Nanobody variants against a bacterial endonuclease

Our target was a bacterial endonuclease, or possibly one domain of it. The site lay across its beta strands and the neighbouring helices and loops, where exposed aromatic side chains sat among polar and acidic ones.

The target sequence: MFNHNYYVYFLTNFKKTTIYIGVTNDMDRRLNEHNTEPKGFTNKYNCKYLIYFEHYSNVNQAIDREKQLKKWSRKKKEWLISTTNLEWNFLNDDFLGD

The starting nanobody: QVQLQESGGGLVQAGGSLRLSCAASGRIYVVIAYGWYRQAPGKEREFVATITISGRIKYADSVKGRFTISRDNAKNTVYLQMNSLKPEDTAVYYCAATIYAGSGWSTDAKYVSYWGQGTQVTVSS

Here is the predicted structure of the unmutated complex.
Amino acid sequence: MFNHNYYVYFLTNFKKTTIYIGVTNDMDRRLNEHNTEPKGFTNKYNCKYLIYFEHYSNVNQAIDREKQLKKWSRKKKEWLISTTNLEWNFLNDDFLGD
Amino acid sequence: QVQLQESGGGLVQAGGSLRLSCAASGRIYVVIAYGWYRQAPGKEREFVATITISGRIKYADSVKGRFTISRDNAKNTVYLQMNSLKPEDTAVYYCAATIYAGSGWSTDAKYVSYWGQGTQVTVSS
């Protein structure tokens, strides 16, 4: 029925003070949009650095997960990020490829 | 925790073909790349092929044009189609999964996070 690549992702600003949570079916395009139009599309959040993601083949799983994660406290979100990316390294280039 | 289970190995004559499969389970939603590596007797484990979840593919020079890596997202399975097999392709083939740990990754085996148990491929002349 659908594209089998859905991503729930966390972005942060350069100083790592804010977490933005989103969902997309095309992470490469989404990250490029954040890089090429920083003033237009993501102005409200000033967040363009990928620090965490989850990949799902079912769109409802991704949407439900995004809703769940948006309700979590900051502390729980930080814990989740630490399970794969303790240092909050920016994953944009590594995710897009080497 | 990611678990990887290979299948499809066996004995085949030179020039033949074989298709390896790797079923992934567990916390697979954090995996950024899957790959195949191989280890011949008396040699170090060497890179064969990788595929990222975004679809970027790399091959070792020794297998380019003969092997094809692919992934079925719905089945959480990675494949290695091996054509034009040579005796020097004889090895134990390992499925690999990489999660991002914040240091960058490459095709070097030291960046692999989880390994399968391996499947034997033997190519007779």
């Amino acid at each position: 029925m659908f594209n089998h690549n859905y991503y729930v992702y966390f972005l942060t600003n350069f100083k790592k003070t804010t977490i933005y949570i989103g969902v997309t079916n095309d992470m490469d395009r989404r990250l490029n949009e954040h890089n090429t139009e920083p003033k237009g599309f993501t102005n409200k959040y000033n967040c363009k650095y990928l620090i965490y993601f989850e990949h799902y083949s079912n769109v409802n799983q991704a949407i439900d997960r995004e809703k769940q994660l948006k309700k979590w406290s900051r502390k729980k979100k930080e814990w989740l990020i630490s399970t794969t990316n303790l240092e909050w390294n920016f994953l944009n280039d590594d995710f897009l490829g080497d | 925790q990611v678990q990887l289970q290979e299948s499809g190995g066996g004995l085949v004559q030179a020039g033949g073909s074989l298709r390896l499969s790797c079923a992934a389970s567990g916390r697979i939603y954090v995996v950024i790349a899957y790959g195949w590596y191989r280890q011949a007797p008396g040699k170090e484990r060497e890179f064969v092929a990788t595929i990222t979840i975004s679809g970027r593919i790399k091959y070792a020079d020794s297998v380019k044009g003969r092997f094809t890596i692919s992934r079925d997202n719905a089945k959480n399975t990675v494949y290695l189609q091996m054509n034009s097999l040579k005796p020097e392709d004889t090895a134990v083939y390992y499925c690999a999964a990489t999660i991002y740990a914040g240091s960058g990754w490459s095709t070097d085996a030291k960046y692999v996070s989880y390994w399968g148990q391996g499947t034997q491929v033997t190519v007779s002349s």

All structures and effects on binding here were computed predictions, not laboratory measurements. Residues were numbered sequentially along each chain, without an antibody numbering scheme.

In the starting binder's CDR1, Y29 paired backbone to backbone with target H55, V30 rested against T84, and I32 lay against F53, D94 and F95. In CDR2, binder I53 met the target's aromatic patch of Y7, F53, H55 and F95, while R56 reached its C-terminal tail. In CDR3, binder Y100 and W105 both touched target D94. Each candidate was made from, and compared with, the best design up to that point, called the reference.

1. We begin with V31D and Y100R, which together made the modelled interface deteriorate sharply. Binder V31 had only grazed target F53, while Y100 had lain against N89, L91 and D94. With both charges introduced, the nanobody could no longer be placed reliably. Charge near hydrophobic surface may have been costly, but neither mutation could be singled out.

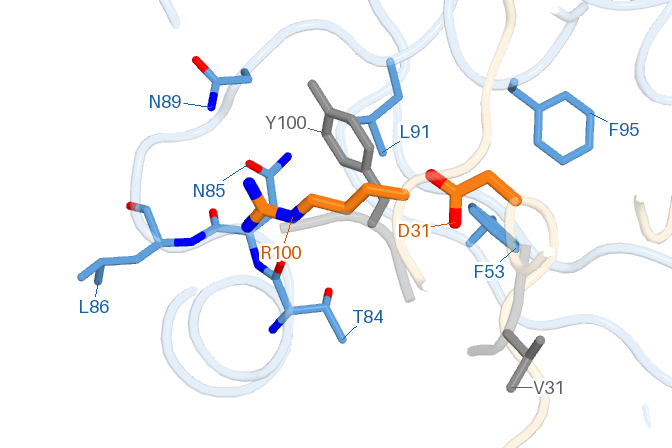
V31D and Y100R laid onto the earlier pose near target F53, N89 and L91, with old side chains gray, new ones orange and target residues blue. In every panel, a dashed line is a polar contact in that particular model; the text counts only contacts that most of the models share.

2. R27Y, in CDR1, was predicted to be neutral. The arginine had formed a hydrogen bond with target T83, and the tyrosine bonded to target E54 and R65 instead. One polar attachment apparently compensated for the other, and the starting design remained the reference.

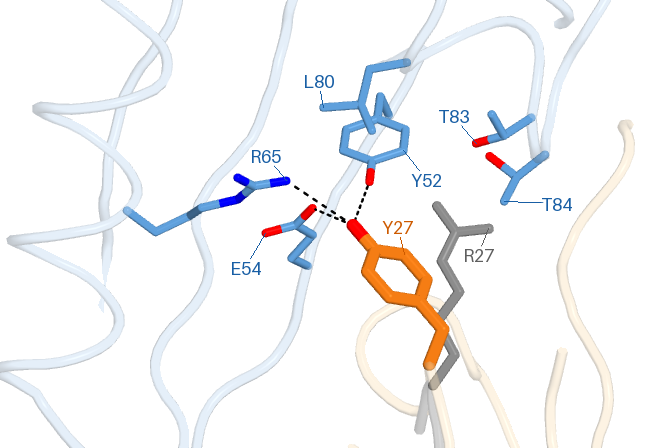
R27Y with target E54, R65 and T83.

3. With G102A, in CDR3, predicted affinity hardly moved. The glycine had brushed target N89, and the alanine found no lasting partner. Elsewhere, binder Y100 traded target L91 for T84, and I32 lost its contact with target F95. These shifts brought no net advantage, so the mutation was not kept.

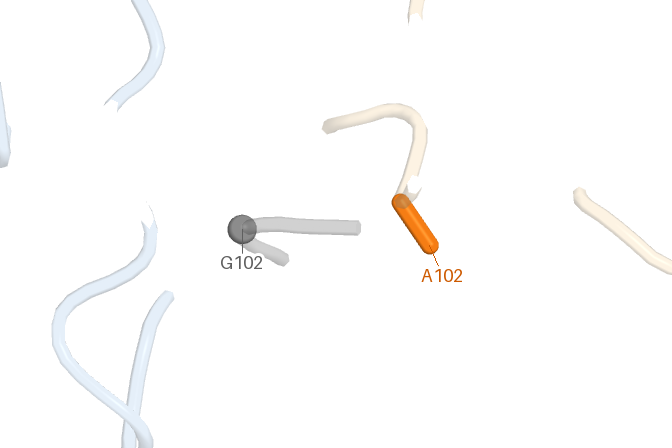
G102A, with the old binder laid onto the new pose and no target residue close enough to draw.

4. Combining I32P with R56E was predicted to be strongly deleterious. Binder I32 had covered target F53, D94 and F95, and R56 had hydrogen-bonded to the backbone of target L96. No dependable binding orientation remained. Proline might have distorted CDR1, and glutamate might have been repelled by the acidic tail, but the two effects could not be separated. Both mutations were dropped.

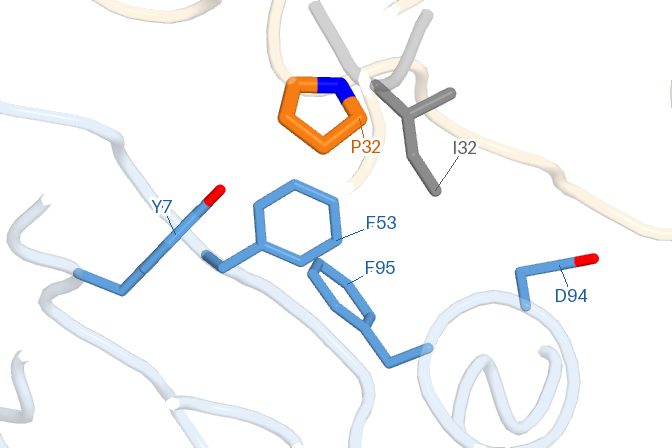
I32P with target Y7, F53, D94 and F95.

5. R56Y alone caused a large decrease in predicted affinity. Besides its hydrogen bond, the binder's arginine had lain along target L96 and G97, whereas with tyrosine the placement of the whole nanobody became uncertain. A flexible, positive hydrogen-bond donor plausibly suited this acidic end of the target better than a rigid ring. The reference kept R56.

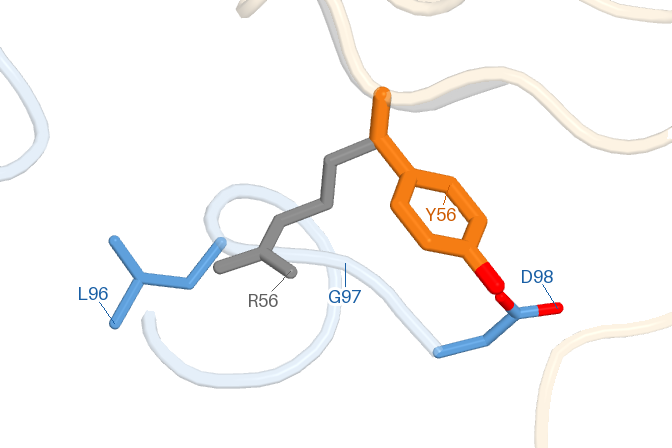
R56Y laid onto the earlier pose, beside target L96, G97 and D98.

6. Next came Y100S, in CDR3, and the modelled interface improved greatly. The tyrosine had spread over target N89, L91 and D94. The serine sat against F53 and D94 and hydrogen-bonded to the latter, and the backbone of binder A101 gained a bond to the same aspartate. Removing the ring seemed to let the loop settle where its polar groups could reach the carboxylate. This candidate became the reference.

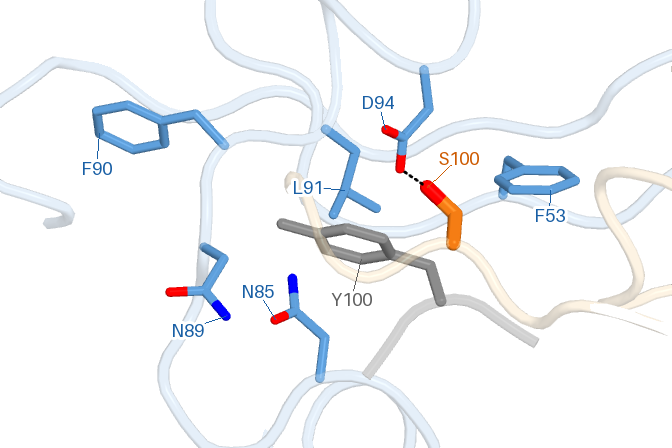
Y100S with target F53, N89, L91 and D94.

7. I53V, in CDR2, increased predicted affinity. The isoleucine had touched target Y7, F53, H55 and F95. Valine, one carbon smaller, kept Y7 and H55 and made a backbone hydrogen bond to target N5, while binder I32 regained contact with target D94. A better seating of the loop may have outweighed the hydrophobic contact given up. V53 was carried forward alongside S100.

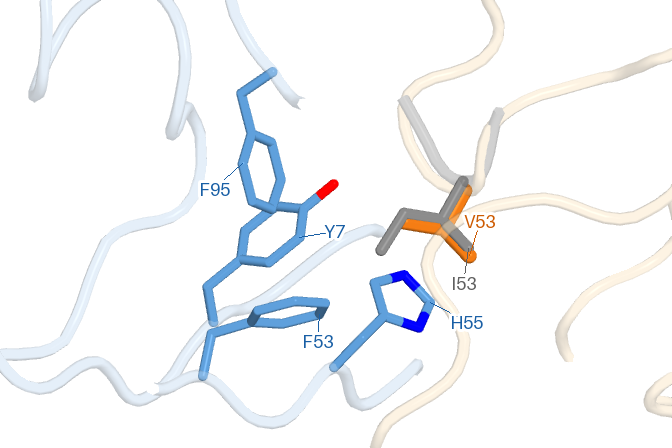
I53V with target Y7, F53, H55 and F95.

8. The CDR3 pair A101Q and G104Y was predicted to be deleterious. In the reference, both binder positions had hydrogen-bonded to target D94 through their backbones. Afterwards, Q101 merely skimmed target N89, L91 and D94, and Y104 skimmed D93 and D94. One or both larger side chains probably drew the backbone away from the aspartate, and the pair was set aside.

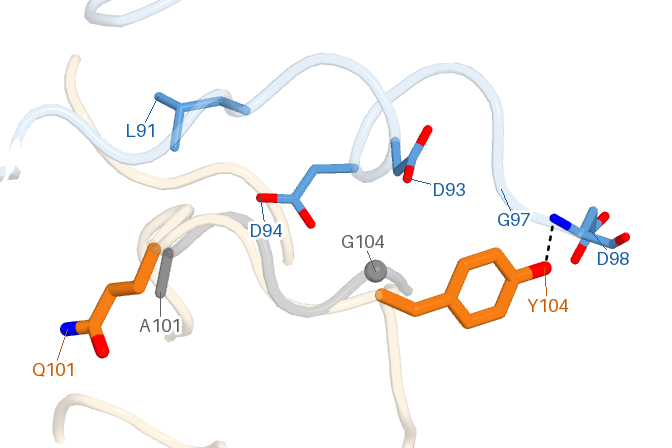
A101Q and G104Y with target L91, D93 and D94.

9. After S54I, in CDR2, the modelled interface deteriorated markedly. The serine had sat lightly beside target N5 and Y7, and the isoleucine pressed against Y7 and F95. But look at what happened around it: binder V53 lost target Y7, and binder S100 lost target F53. The added bulk appeared to win its own contacts by displacing others, so S54 stayed.

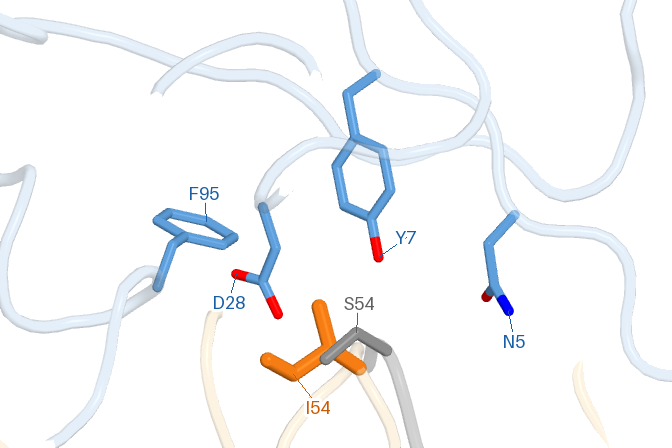
S54I with target N5, Y7, D28 and F95.

10. S100F decreased predicted affinity steeply. The phenylalanine leaned on target L91, giving up the serine's contact with F53 and its hydrogen bond to D94. The backbones of binder A101 and G104 lost their bonds to D94 as well. As with tyrosine, a ring here seemed to hold the loop off its polar partner. The reference was unchanged.

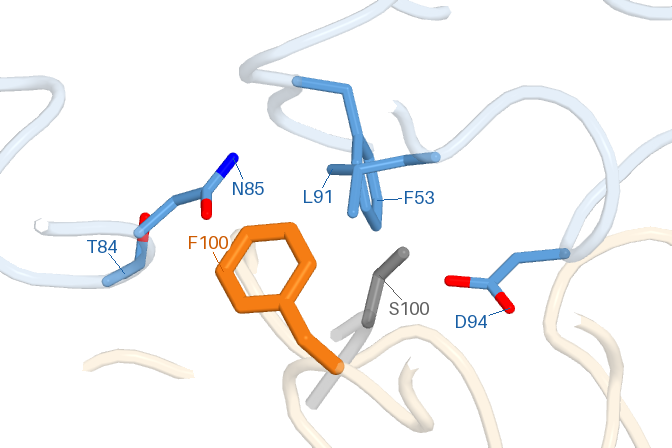
S100F with target F53, L91 and D94.

11. S54T together with I99V was predicted to be deleterious. Binder T54 reached target F95, in place of the serine's light contact with N5 and Y7, and V53 gained a backbone hydrogen bond to Y7. In CDR3, V99 touched target T84 just as the isoleucine had. These contacts did not explain the decline, and neither mutation was retained.

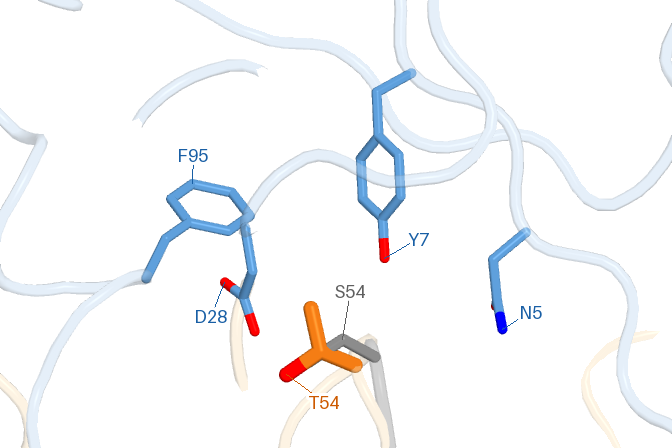
S54T with target N5, Y7 and F95.

12. When R27D was paired with I99L, the modelled interface deteriorated. Binder position 27 lost its hydrogen bond to target T83, position 99 lost target T84, and I32 slipped off target D94. Aspartate may have been too short, or unwelcome near target E54, and leucine's different branching may have fitted less well. Either could have been responsible, and the reference stood.

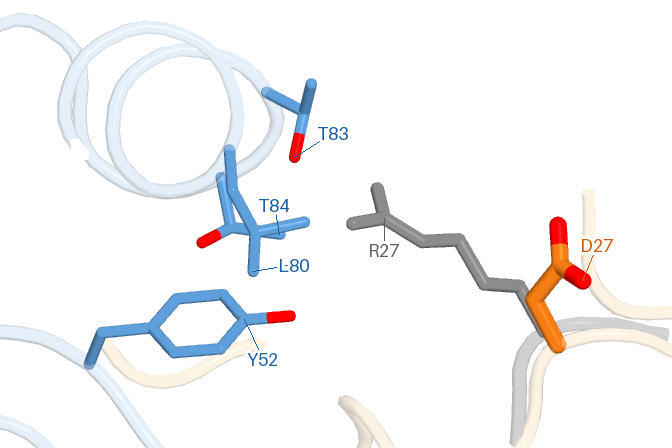
R27D with target Y52, L80, T83 and T84.

13. I32F with A101S was predicted to be beneficial. Binder F32 met target F53, D94 and F95, as the isoleucine had, and S101 preserved the backbone hydrogen bond to D94. Binder R56 gained contact with target F95, while S100 sat less snugly against D94 but still bonded to it. An aromatic ring might have suited the target's phenylalanines, although neither mutation was tested alone. Both entered the new reference.

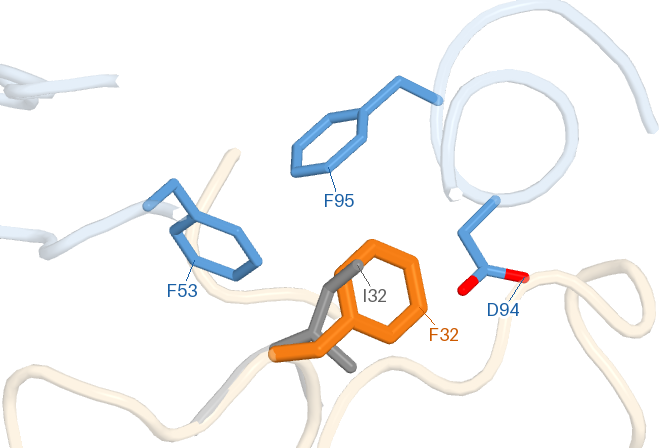
I32F with target F53, D94 and F95.

14. S103G, in CDR3, left the modelled interface about as good as before. Serine and glycine alike made only glancing contact with target D94, which suggested that this side chain contributed little. The reference was not replaced.

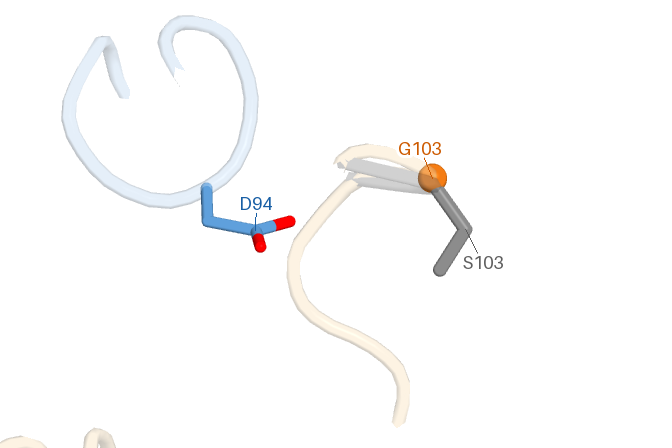
S103G beside target D94.

15. V53I and S100Y restored two starting residues, and predicted affinity decreased greatly. Binder I53 added target F53 to its contacts with Y7 and H55, while Y100 left F53 and D94 for L91. The backbones of binder S101 and G102 lost hydrogen bonds to D94, although the S101 side chain gained one. The result agreed with the earlier single mutations at both positions, and the candidate was discarded.

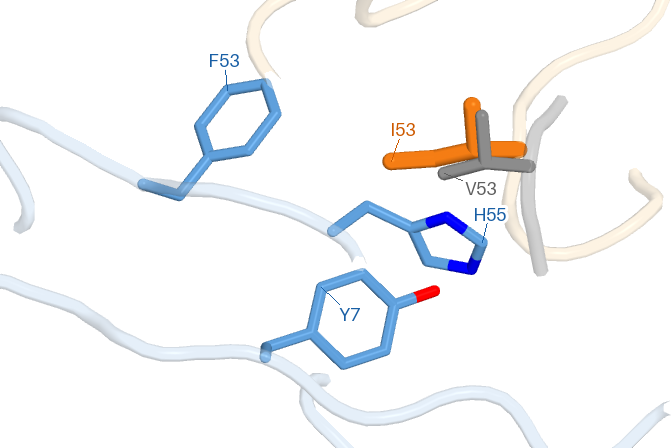
V53I with target Y7, F53 and H55.

16. V30Y with V53L was predicted to be highly deleterious. Binder Y30 kept target T84 but lost Y52, while L53 kept Y7 and H55 and made a backbone hydrogen bond to N5. Further losses ran along CDR1, where R27 parted from target T83, Y29 from Y56, and F32 from F53. Extra bulk at either position may have shifted that loop, so both valines stayed.

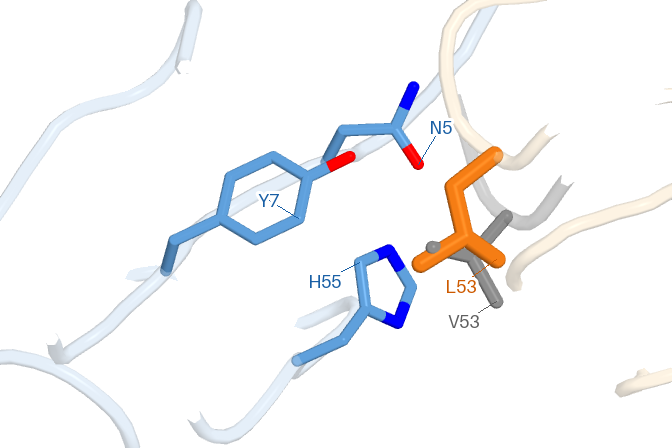
V53L with target N5, Y7 and H55.

17. With S100N and S103G, the modelled interface improved. Binder N100 gave up the serine's bond to target D94, but nestled against Y52, F53 and T84 and hydrogen-bonded to T84 and the F53 backbone. G103 still only brushed D94. Binder S101 gained a backbone bond to target N89 and W105 gained contact with D94, whereas R56 no longer lay against F95, and framework R71 and N73 lost backbone bonds to target N3. Since S103G alone had been neutral, the likely cause was the asparagine, whose amide can both donate and accept hydrogen bonds. This candidate became the reference.

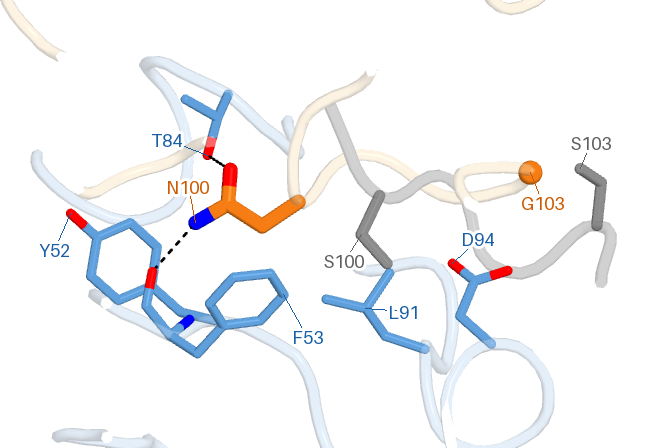
S100N and S103G with target Y52, F53, T84 and D94.

18. F32M left predicted affinity essentially unchanged. Methionine covered target F53, D94 and F95 as phenylalanine had. Binder S54 gained contact with F95, and R71 and N73 recovered their backbone bonds to target N3, without net benefit. Position 32 therefore seemed to need hydrophobic bulk more than a ring as such. The reference kept F32.

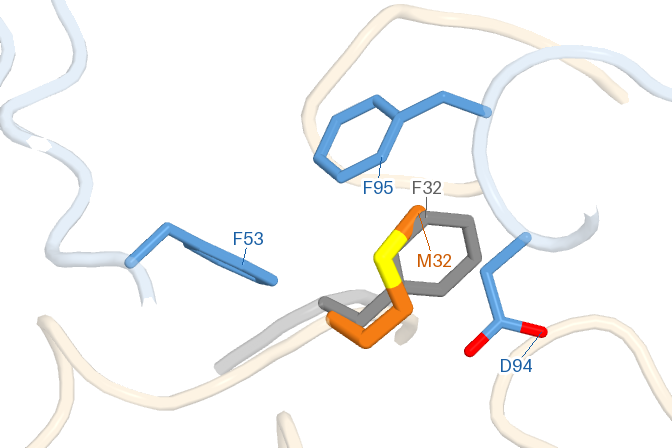
F32M with target F53, D94 and F95.

The best design of the series was thus candidate 17, which differed from the start by I32F, I53V, Y100N, A101S and S103G. Its interface was modelled with confidence and ranked far above the starting one.

Its sequence: QVQLQESGGGLVQAGGSLRLSCAASGRIYVVFAYGWYRQAPGKEREFVATITVSGRIKYADSVKGRFTISRDNAKNTVYLQMNSLKPEDTAVYYCAATINSGGGWSTDAKYVSYWGQGTQVTVSS

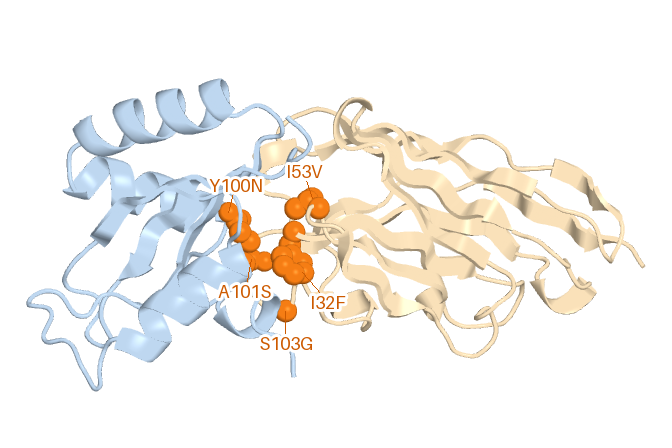
The whole final complex, with the target pale blue, the binder pale orange and the side chains that differ from the start as orange spheres.

So what did this target want from a binder? In CDR3, the predictions favored a compact polar residue at position 100: serine bonding to target D94 or, apparently better, asparagine bonding to T84 and the F53 backbone. They also favored a loop whose own backbone could reach the target, as S101 did at N89, and G104 and W105 at D94. Small substitutions at binder positions 102 and 103 made little difference.

Over the aromatic patch, the predictions favored a sizeable hydrophobic residue at binder position 32, either phenylalanine or methionine, with valine at 53 and a small serine at 54. Arginine at 56 held the target's tail, in the final model through the backbone of D94 and F95. Binder Y29 paired with the target strand at H55, V30 and I99 rested on target T84, and position 27 accepted either arginine or tyrosine as a hydrogen-bonding partner.

The clearest things to avoid were an aromatic ring at binder position 100, isoleucine at 54 and tyrosine at 56. Acidic residues at 27, 31 or 56, proline at 32, leucine at 53, replacements for I99, and bulky residues at 30, 101 or 104 were also suspect, though each was seen only alongside another mutation. At this site, the predictions favored side chains that left neighbouring contacts and backbone hydrogen bonds in place, even when that meant choosing the smaller residue.